# Reading a minibinder interface on cobalamin adenosyltransferase

The starting design was a 67-residue helical minibinder that lay against cobalamin adenosyltransferase, touching it through helix 1, helix 3 and a loop.

Target: MKKTFVKESITDELSLKMIDTAKQKALEIGKPSVIAIVDESGILKAFLRMDGAPLLSVQVAIDKAYTAAGYNLPTHTWYDFIKNDPPLAAGATTGIDRLVIFGGGFPIKINGKTIGGIGVSGGHYTEDMEVAEAALKVIEGE

Starting binder: SQRDNLRMVAVFKALAAKVKDPKKRKEAQELLAELEKEVRENPSPSGFLTPKQAKLIEQAAEIIKNQ

In silico complex, binder last:
């Protein structure tokens, strides 16, 4: 009987580098943000609230990271799927805990495997996506 | 959670039923039926999707997006 298994999870080193990259992008566009990273199990791994980031962005960023890691989909894809079916949209957002359906959350993937999630909140969701996407490029680097 | 994962599957089944191409609709529905079975029978300790389950939703979502 197999009693243990090995799983891949995001490292603290990568998490902190992604947060720093996201912070620099948020500064470039002038939108103080909250940046949250969860691991493959949805547990908060790393977090930054930039000075000036809105209070309400704290939980939103965490839930964006959670949603993206949990369902292996960027958060904005949910809205794209359900926007033309109001009963389905209402059912999903009220029936699934912590679900965020607007942009700013992305799975963090290595070799096609989701090892965590990133969530950004601080501006319009297109700006949040820009900040998150900049952080995701760290994975493509060294 | 398993409950939230099954509700997510139900949402995607409703979306798949609207796929216009009968071949792609059947393909998406088969993926989601397999996903439902996987979620019911093989829940992860975290309550998140397993890698197999995550691949199934990714494949189904791609078919639905392209319609």
């Amino acid at each position: 009987m197999k009693k243990t298994f090995v799983k891949e999870s995001i490292t603290d080193e990568l998490s902190l580098k992604m947060i720093d990259t996201a912070k620099q992008k948020a500064l470039e566009i002038g939108k103080p943000s909250v940046i949250a990273i969860v691991d493959e199990s949805g547990i908060l791994k790393a977090f930054l609230r930039m000075d000036g980031a809105p209070l309400l962005s704290v939980q939103v960023a965490i839930d964006k990271a959670y949603t993206a890691a949990g369902y292996n989909l960027p958060t904005h894809t949910w809205y794209d799927f359900i926007k033309n079916d109001p009963p389905l949209a209402a059912g999903a957002t009220t029936g699934i805990d912590r679900l965020v359906i607007f942009g700013g959350g992305f799975p963090i993937k290595i070799n096609g495997k989701t090892i965590g999630g990133i969530g950004v909140s601080g501006g319009h969701y297109t700006e949040d996506m820009e900040v998150a996407e900049a952080a995701l490029k760290v994975i493509e680097g060294e | 959670s398993q409950r939230d994962n099954l509700r997510m599957v139900a949402v995607f089944k409703a979306l798949a039923a609207k796929v216009k191409d009968p071949k792609k609709r059947k393909e998406a529905q088969e993926l989601l039926a397999e996903l439902e079975k996987e979620v019911r029978e093989n829940p992860s300790p975290s309550g998140f999707l397993t890698p197999k389950q995550a691949k199934l939703i990714e494949q189904a979502a791609e078919i639905i997006k392209n319609q």

Helix 1 set Met8, Val11, Phe12 and Leu15 against a hydrophobic patch formed by the target's Tyr71, Leu73, Trp78, Phe81 and Leu88. The binder's loop placed Phe48 near the target's Tyr66, while helix 3 ran past the target's Asn72 and Phe81. Binder residues Lys18 and Glu58 formed salt bridges with target residues Asp85 and Lys109, respectively.

All structures were modelled, and calculation rather than experiment decided whether a mutation strengthened binding, weakened it or left it alone. Each variant was compared with its parent, the best design up to that point.

## 1. Phe48Met and Ala54Gly

Predicted affinity stayed about the same, so the starting design remained the parent. Met48 kept most of the phenylalanine's packing, losing only the target's Glu40. Gly54 stopped packing on the target's Asn72 but still hydrogen-bonded to it through the backbone, which needs no side chain.

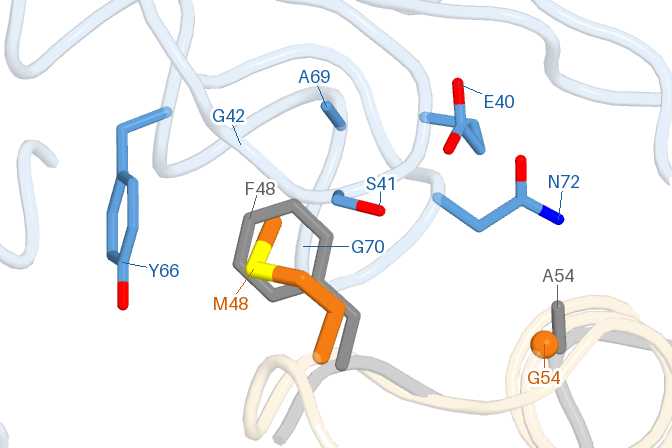
Phe48Met and Ala54Gly near target Glu40, Tyr66 and Asn72, with old side chains in gray, new ones in orange and target residues in blue. Each close-up shows one of several predicted models, with close polar atoms joined by dashes; only those that persist from model to model count as bonds in the text.

## 2. Arg3Ile and Asp4Tyr

This variant was predicted to bind more weakly. Position 3 had no steady contact either way. Tyr4 packed along the target's Gly95, Ile96 and Asp97, but lost the aspartate's hydrogen bond to the Asp97 backbone. That bond may have been worth more than the added packing and the removal of a nearby like charge.

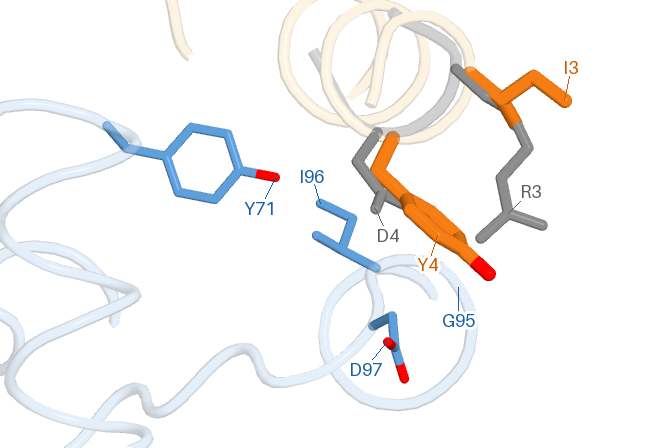
Asp4Tyr and Arg3Ile beside target Gly95, Ile96 and Asp97.

## 3. Lys18Ala

On its own, Lys18Ala was predicted to impair binding. The helix 1 lysine had paired with the target's Asp85, whereas the short, uncharged alanine made no lasting contact. The lost salt bridge was the likely cause.

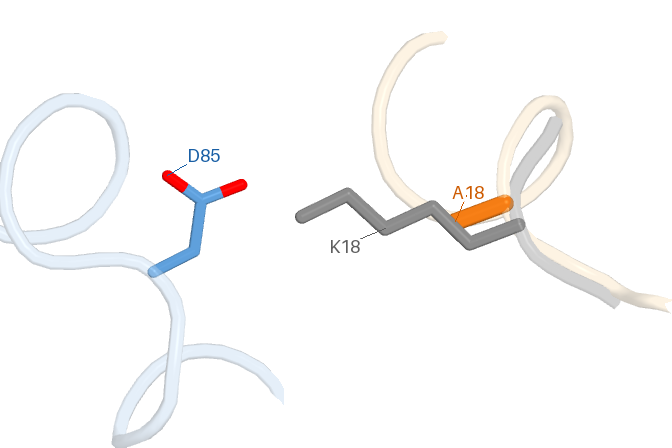
Lys18Ala and the target's Asp85.

## 4. Arg3Met and Ile64Tyr

Predicted affinity fell sharply, and the binder could not be placed reliably. Ile64 in helix 3 had rested on the target's Phe81. A tyrosine might have crowded that spot, although its effect could not be separated from that of Arg3Met.

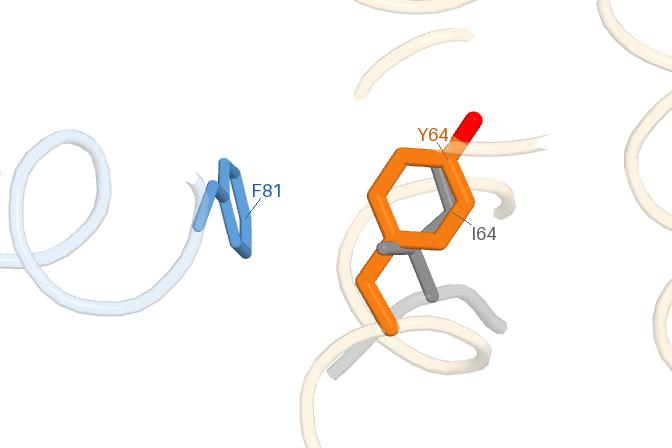
Ile64Tyr next to the target's Phe81.

## 5. Ala14Leu, Lys18Val and Ala54Val

The calculation strongly disfavored this combination and gave no trustworthy pose. Valine could not supply Lys18's salt bridge, a loss that had been costly in variant 3. The other mutations enlarged alanines that had touched the target's Leu88 and Asn72, with unknown effect.

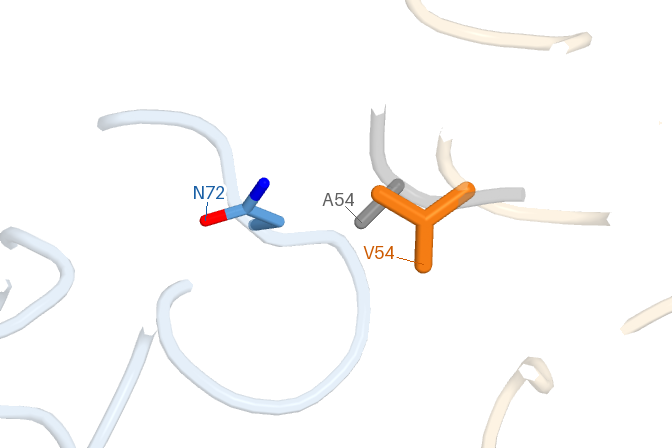
Ala54Val by the target's Asn72.

## 6. Arg3Met, Met8Arg and Ala61Leu

These mutations were predicted to impair binding severely, leaving the binder's placement uncertain. Met8 had packed on the target's Tyr71 and Trp78, and Ala61 on its Phe81. Burying a charge at position 8 or adding bulk at 61 could each have contributed.

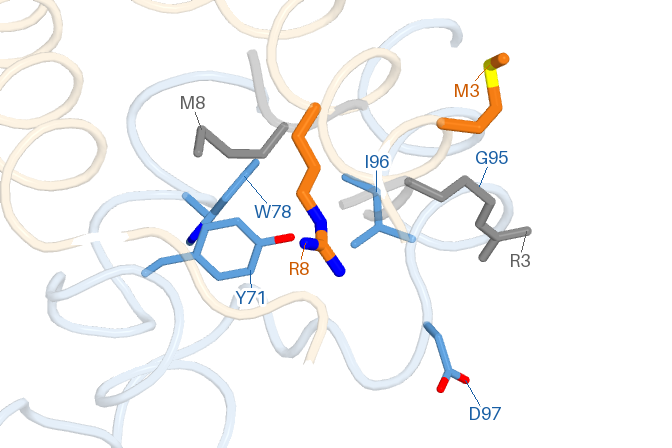
Met8Arg and Arg3Met with target Tyr71, Trp78 and Ile96.

## 7. Asp4Glu and Phe48Arg

Predicted affinity decreased greatly, and no dependable complex emerged. Phe48 had covered a largely uncharged surface around the target's Gly42, Tyr66 and Gly70, plausibly a poor home for arginine. The longer Glu4 may also have disturbed the hydrogen bond to the target's Asp97.

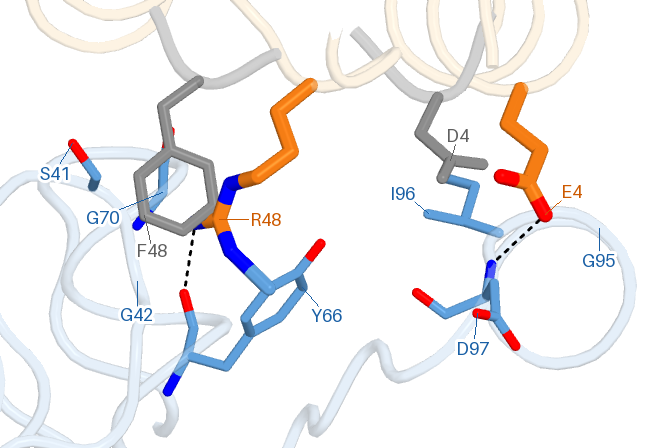
Phe48Arg and Asp4Glu near target Tyr66, Gly70 and Asp97.

## 8. Arg3His, Leu15Tyr and Phe48Leu

The variant was predicted to bind far more weakly, with no well-defined pose to inspect. Tyr15 brought a large ring and a hydroxyl where leucine had fitted among the target's Phe81, Ile82 and Leu88. Leu48 offered less surface than phenylalanine. No single mutation could be blamed.

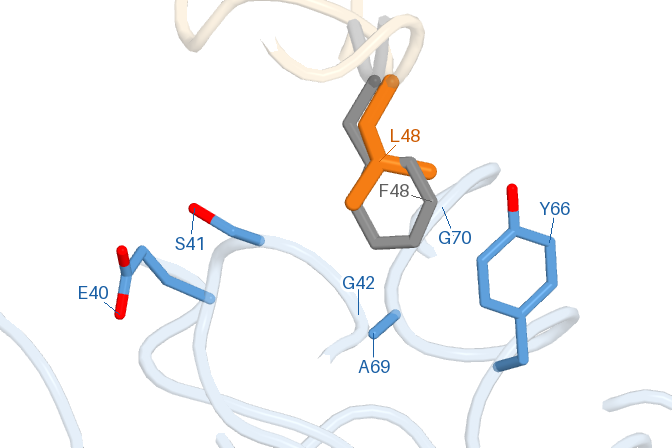
Phe48Leu with target Ser41, Gly42, Tyr66 and Gly70.

## 9. Asp4Asn, Phe12Val and Lys65Arg

Together these were heavily disfavored by the calculation, and the docking was unreliable. Phe12 had spanned the target's Leu73, Trp78 and Phe81, a reach valine probably could not match. The other two mutations, facing the target's Asp97 and Phe81, were chemically milder but could not be ruled out.

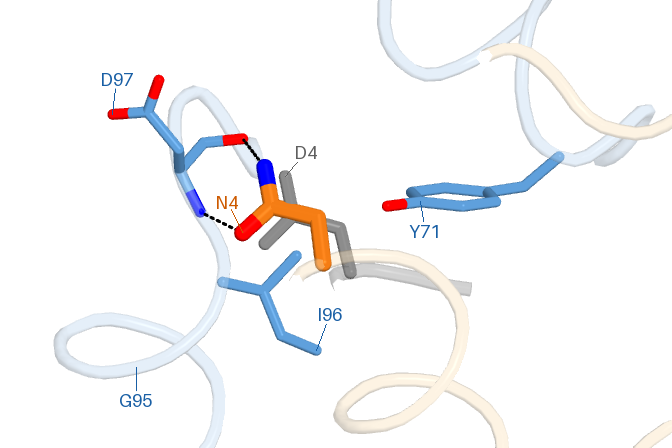
Asp4Asn alongside target Gly95, Ile96 and Asp97.

## 10. Arg7Gln and Lys55Asp

Predicted affinity rose, and this variant became the parent. Gln7 kept packing on the target's Ile96 but gave up the arginine's contacts with Gly95, including a hydrogen bond. Position 55 had no steady contact before or after. Nearby, the binder's Glu58 gained a hydrogen bond to the target's Asn72. That bond, or the more negative overall charge, may have helped, but the contacts gave no clear explanation.

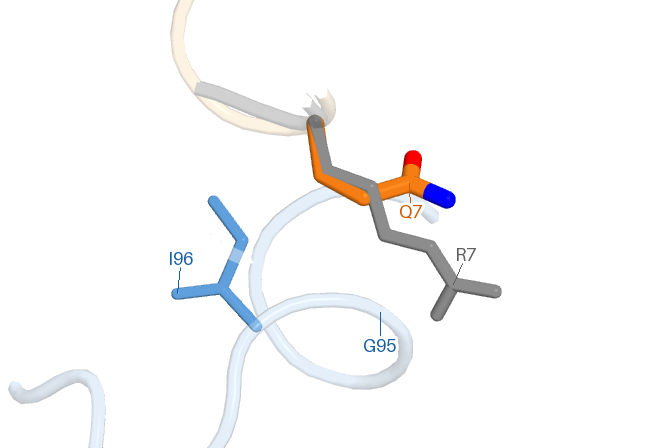
Arg7Gln beside target Gly95 and Ile96.

## 11. Leu15Phe

Leu15Phe was predicted to bind more weakly than the new parent. The ring kept leucine's contacts with the target's Phe81 and Leu88 and added Ile82. Touching more residues did not help, perhaps because a rigid aromatic group fitted this space less comfortably.

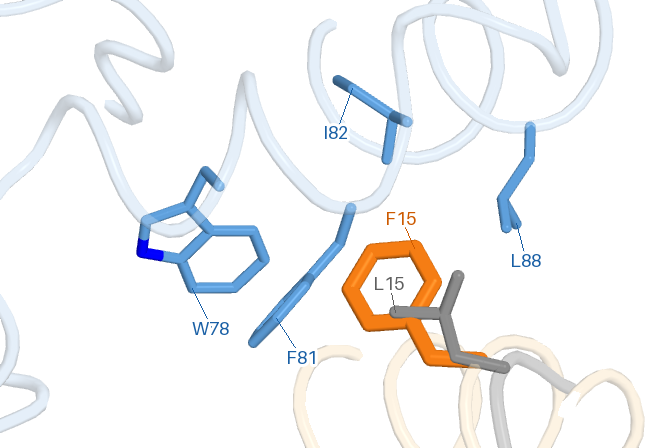
Leu15Phe among target Trp78, Phe81, Ile82 and Leu88.

## 12. Leu15Val

Predicted affinity was essentially unchanged, and the parent was retained. Val15 still packed on the target's Phe81 but no longer reached Leu88, while the binder's Gln7 picked up the target's Gly95. Position 15 seemed to tolerate shrinking better than enlargement.

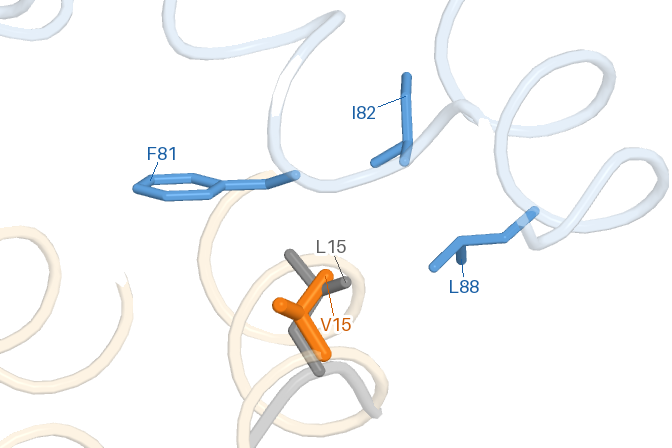
Leu15Val with target Phe81, Ile82 and Leu88.

## 13. Ala14Thr, Phe48Met and Ala54Lys

This set was predicted to improve binding, and all three mutations were carried forward. Thr14 stayed on the target's Leu88, and Met48 kept Ser41, Gly42, Tyr66 and Gly70 while losing Glu40 and Ala69. Lys54 hydrogen-bonded to the backbones of those same two target residues and preserved the contacts with Asn72. A long side chain ending in an amine suits backbone carbonyls, so Lys54 was a plausible contributor, though it was never tested alone.

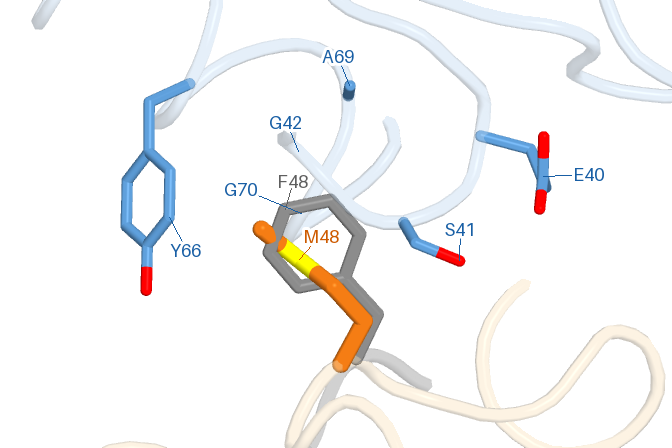
Phe48Met with target Glu40, Ser41, Gly42, Tyr66, Ala69 and Gly70.

## 14. Phe12Asp, Leu49Met and Glu58Asp

Predicted affinity fell steeply, and no credible pose remained. Asp12 introduced a charge where phenylalanine had met the target's hydrophobic patch. Shortening Glu58 may also have broken its links to the target's Asn72 and Lys109, while Met49 replaced a leucine that had packed on the target's Tyr71.

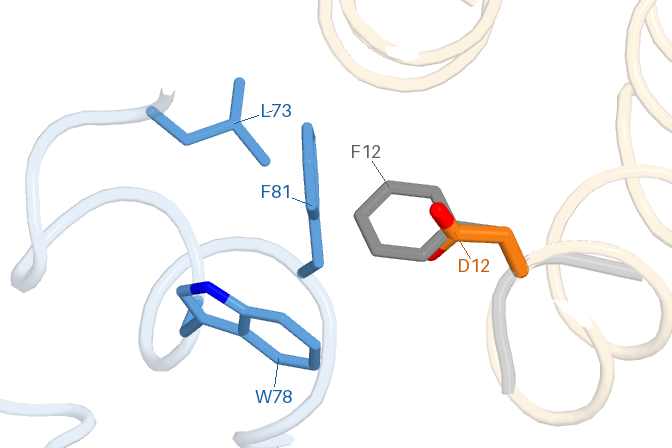
Phe12Asp by target Leu73, Trp78 and Phe81, with the variant laid onto the earlier design's pose.

## 15. Ile57Val

With Ile57Val, predicted affinity increased, making this the next parent. The helix 3 isoleucine had only grazed the target's Tyr71 and Asn72, whereas valine packed on Leu73. Removing one carbon may have let the helix settle more snugly.

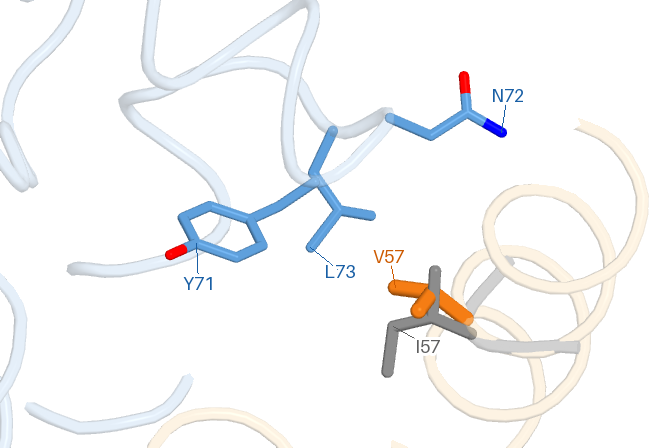
Ile57Val near target Tyr71, Asn72 and Leu73.

## 16. Val11Ala, Phe12Val and Lys18Arg

The result was predicted to bind much more weakly. Ala11 lost the target's Ala92 and scarcely reached Leu88. Val12 kept the target's Trp78 but lost Leu73 and Phe81. Since Arg18 preserved the salt bridge to the target's Asp85, thinner hydrophobic packing was the likelier cause.

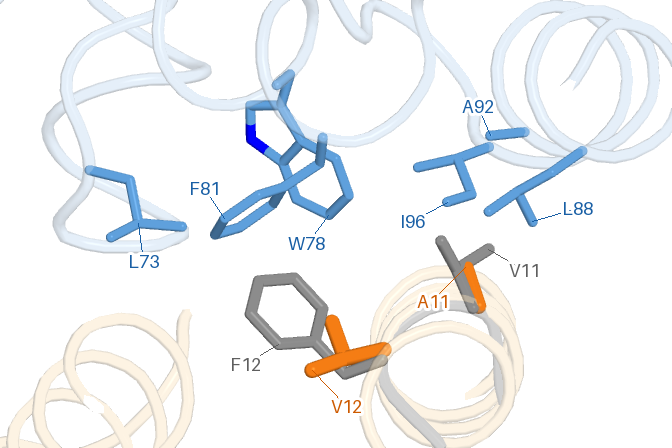
Phe12Val and Val11Ala facing target Leu73, Trp78, Phe81, Leu88 and Ala92.

## 17. Phe12Gln, Leu15Val and Ala61Tyr

Predicted affinity decreased by a wide margin. Gln12 and Val15 each retained only the target's Phe81. Tyr61 added a contact with the target's Thr77, but the binder's Lys65 came off Phe81. Leu15Val had been neutral in an earlier parent, which pointed toward the lost ring at 12, the extra bulk at 61, or both.

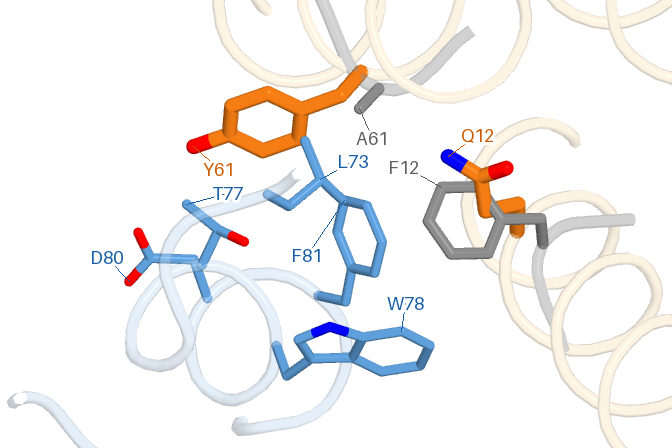
Ala61Tyr and Phe12Gln with target Leu73, Thr77, Trp78 and Phe81.

## What this target wants from a binder

The best design was variant 15, carrying Arg7Gln, Ala14Thr, Phe48Met, Ala54Lys, Lys55Asp and Ile57Val. It was predicted to bind far more tightly than the start, with a confidently modelled interface.

Final binder: SQRDNLQMVAVFKTLAAKVKDPKKRKEAQELLAELEKEVRENPSPSGMLTPKQKDLVEQAAEIIKNQ

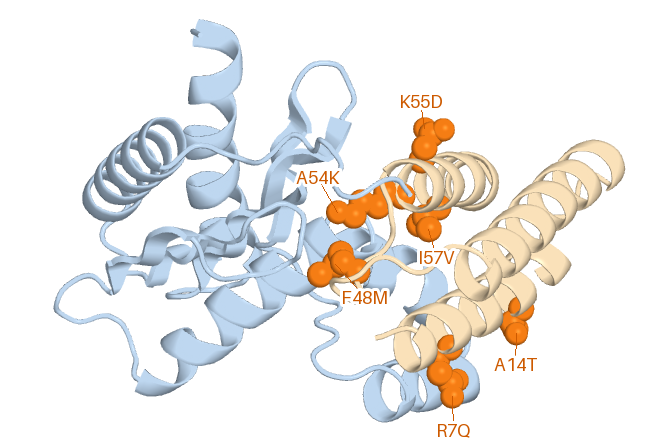
The whole final complex, with the target in pale blue, the binder in pale orange and side chains that differ from the start as orange spheres.

The predictions favored a hydrophobic face on binder helix 1, with Met8, Val11, Phe12 and Leu15 covering the target's Tyr71, Leu73, Trp78, Phe81 and Leu88. Every variant that replaced Phe12 fared far worse, though always alongside other mutations. Position 15 suited leucine or valine. On helix 3, the calculations preferred valine to isoleucine at 57, and the best design kept Ala61 and Ile64 against the target's Phe81. Loop position 48 accepted phenylalanine or methionine.

Around that core, the favored design held polar partners for the target: Lys18 for Asp85, Glu58 for Lys109 and Asn72, Lys54 for the Glu40 and Ala69 backbones, and Asp4 for the Asp97 backbone. Of these, only Lys18 was tested alone.

The predictions argued against removing the charge at binder position 18 or putting an aromatic ring at 15. Less certainly, they disfavored charged residues at 8, 12 or 48, smaller ones at 11 or 12, and added bulk at 61 or 64.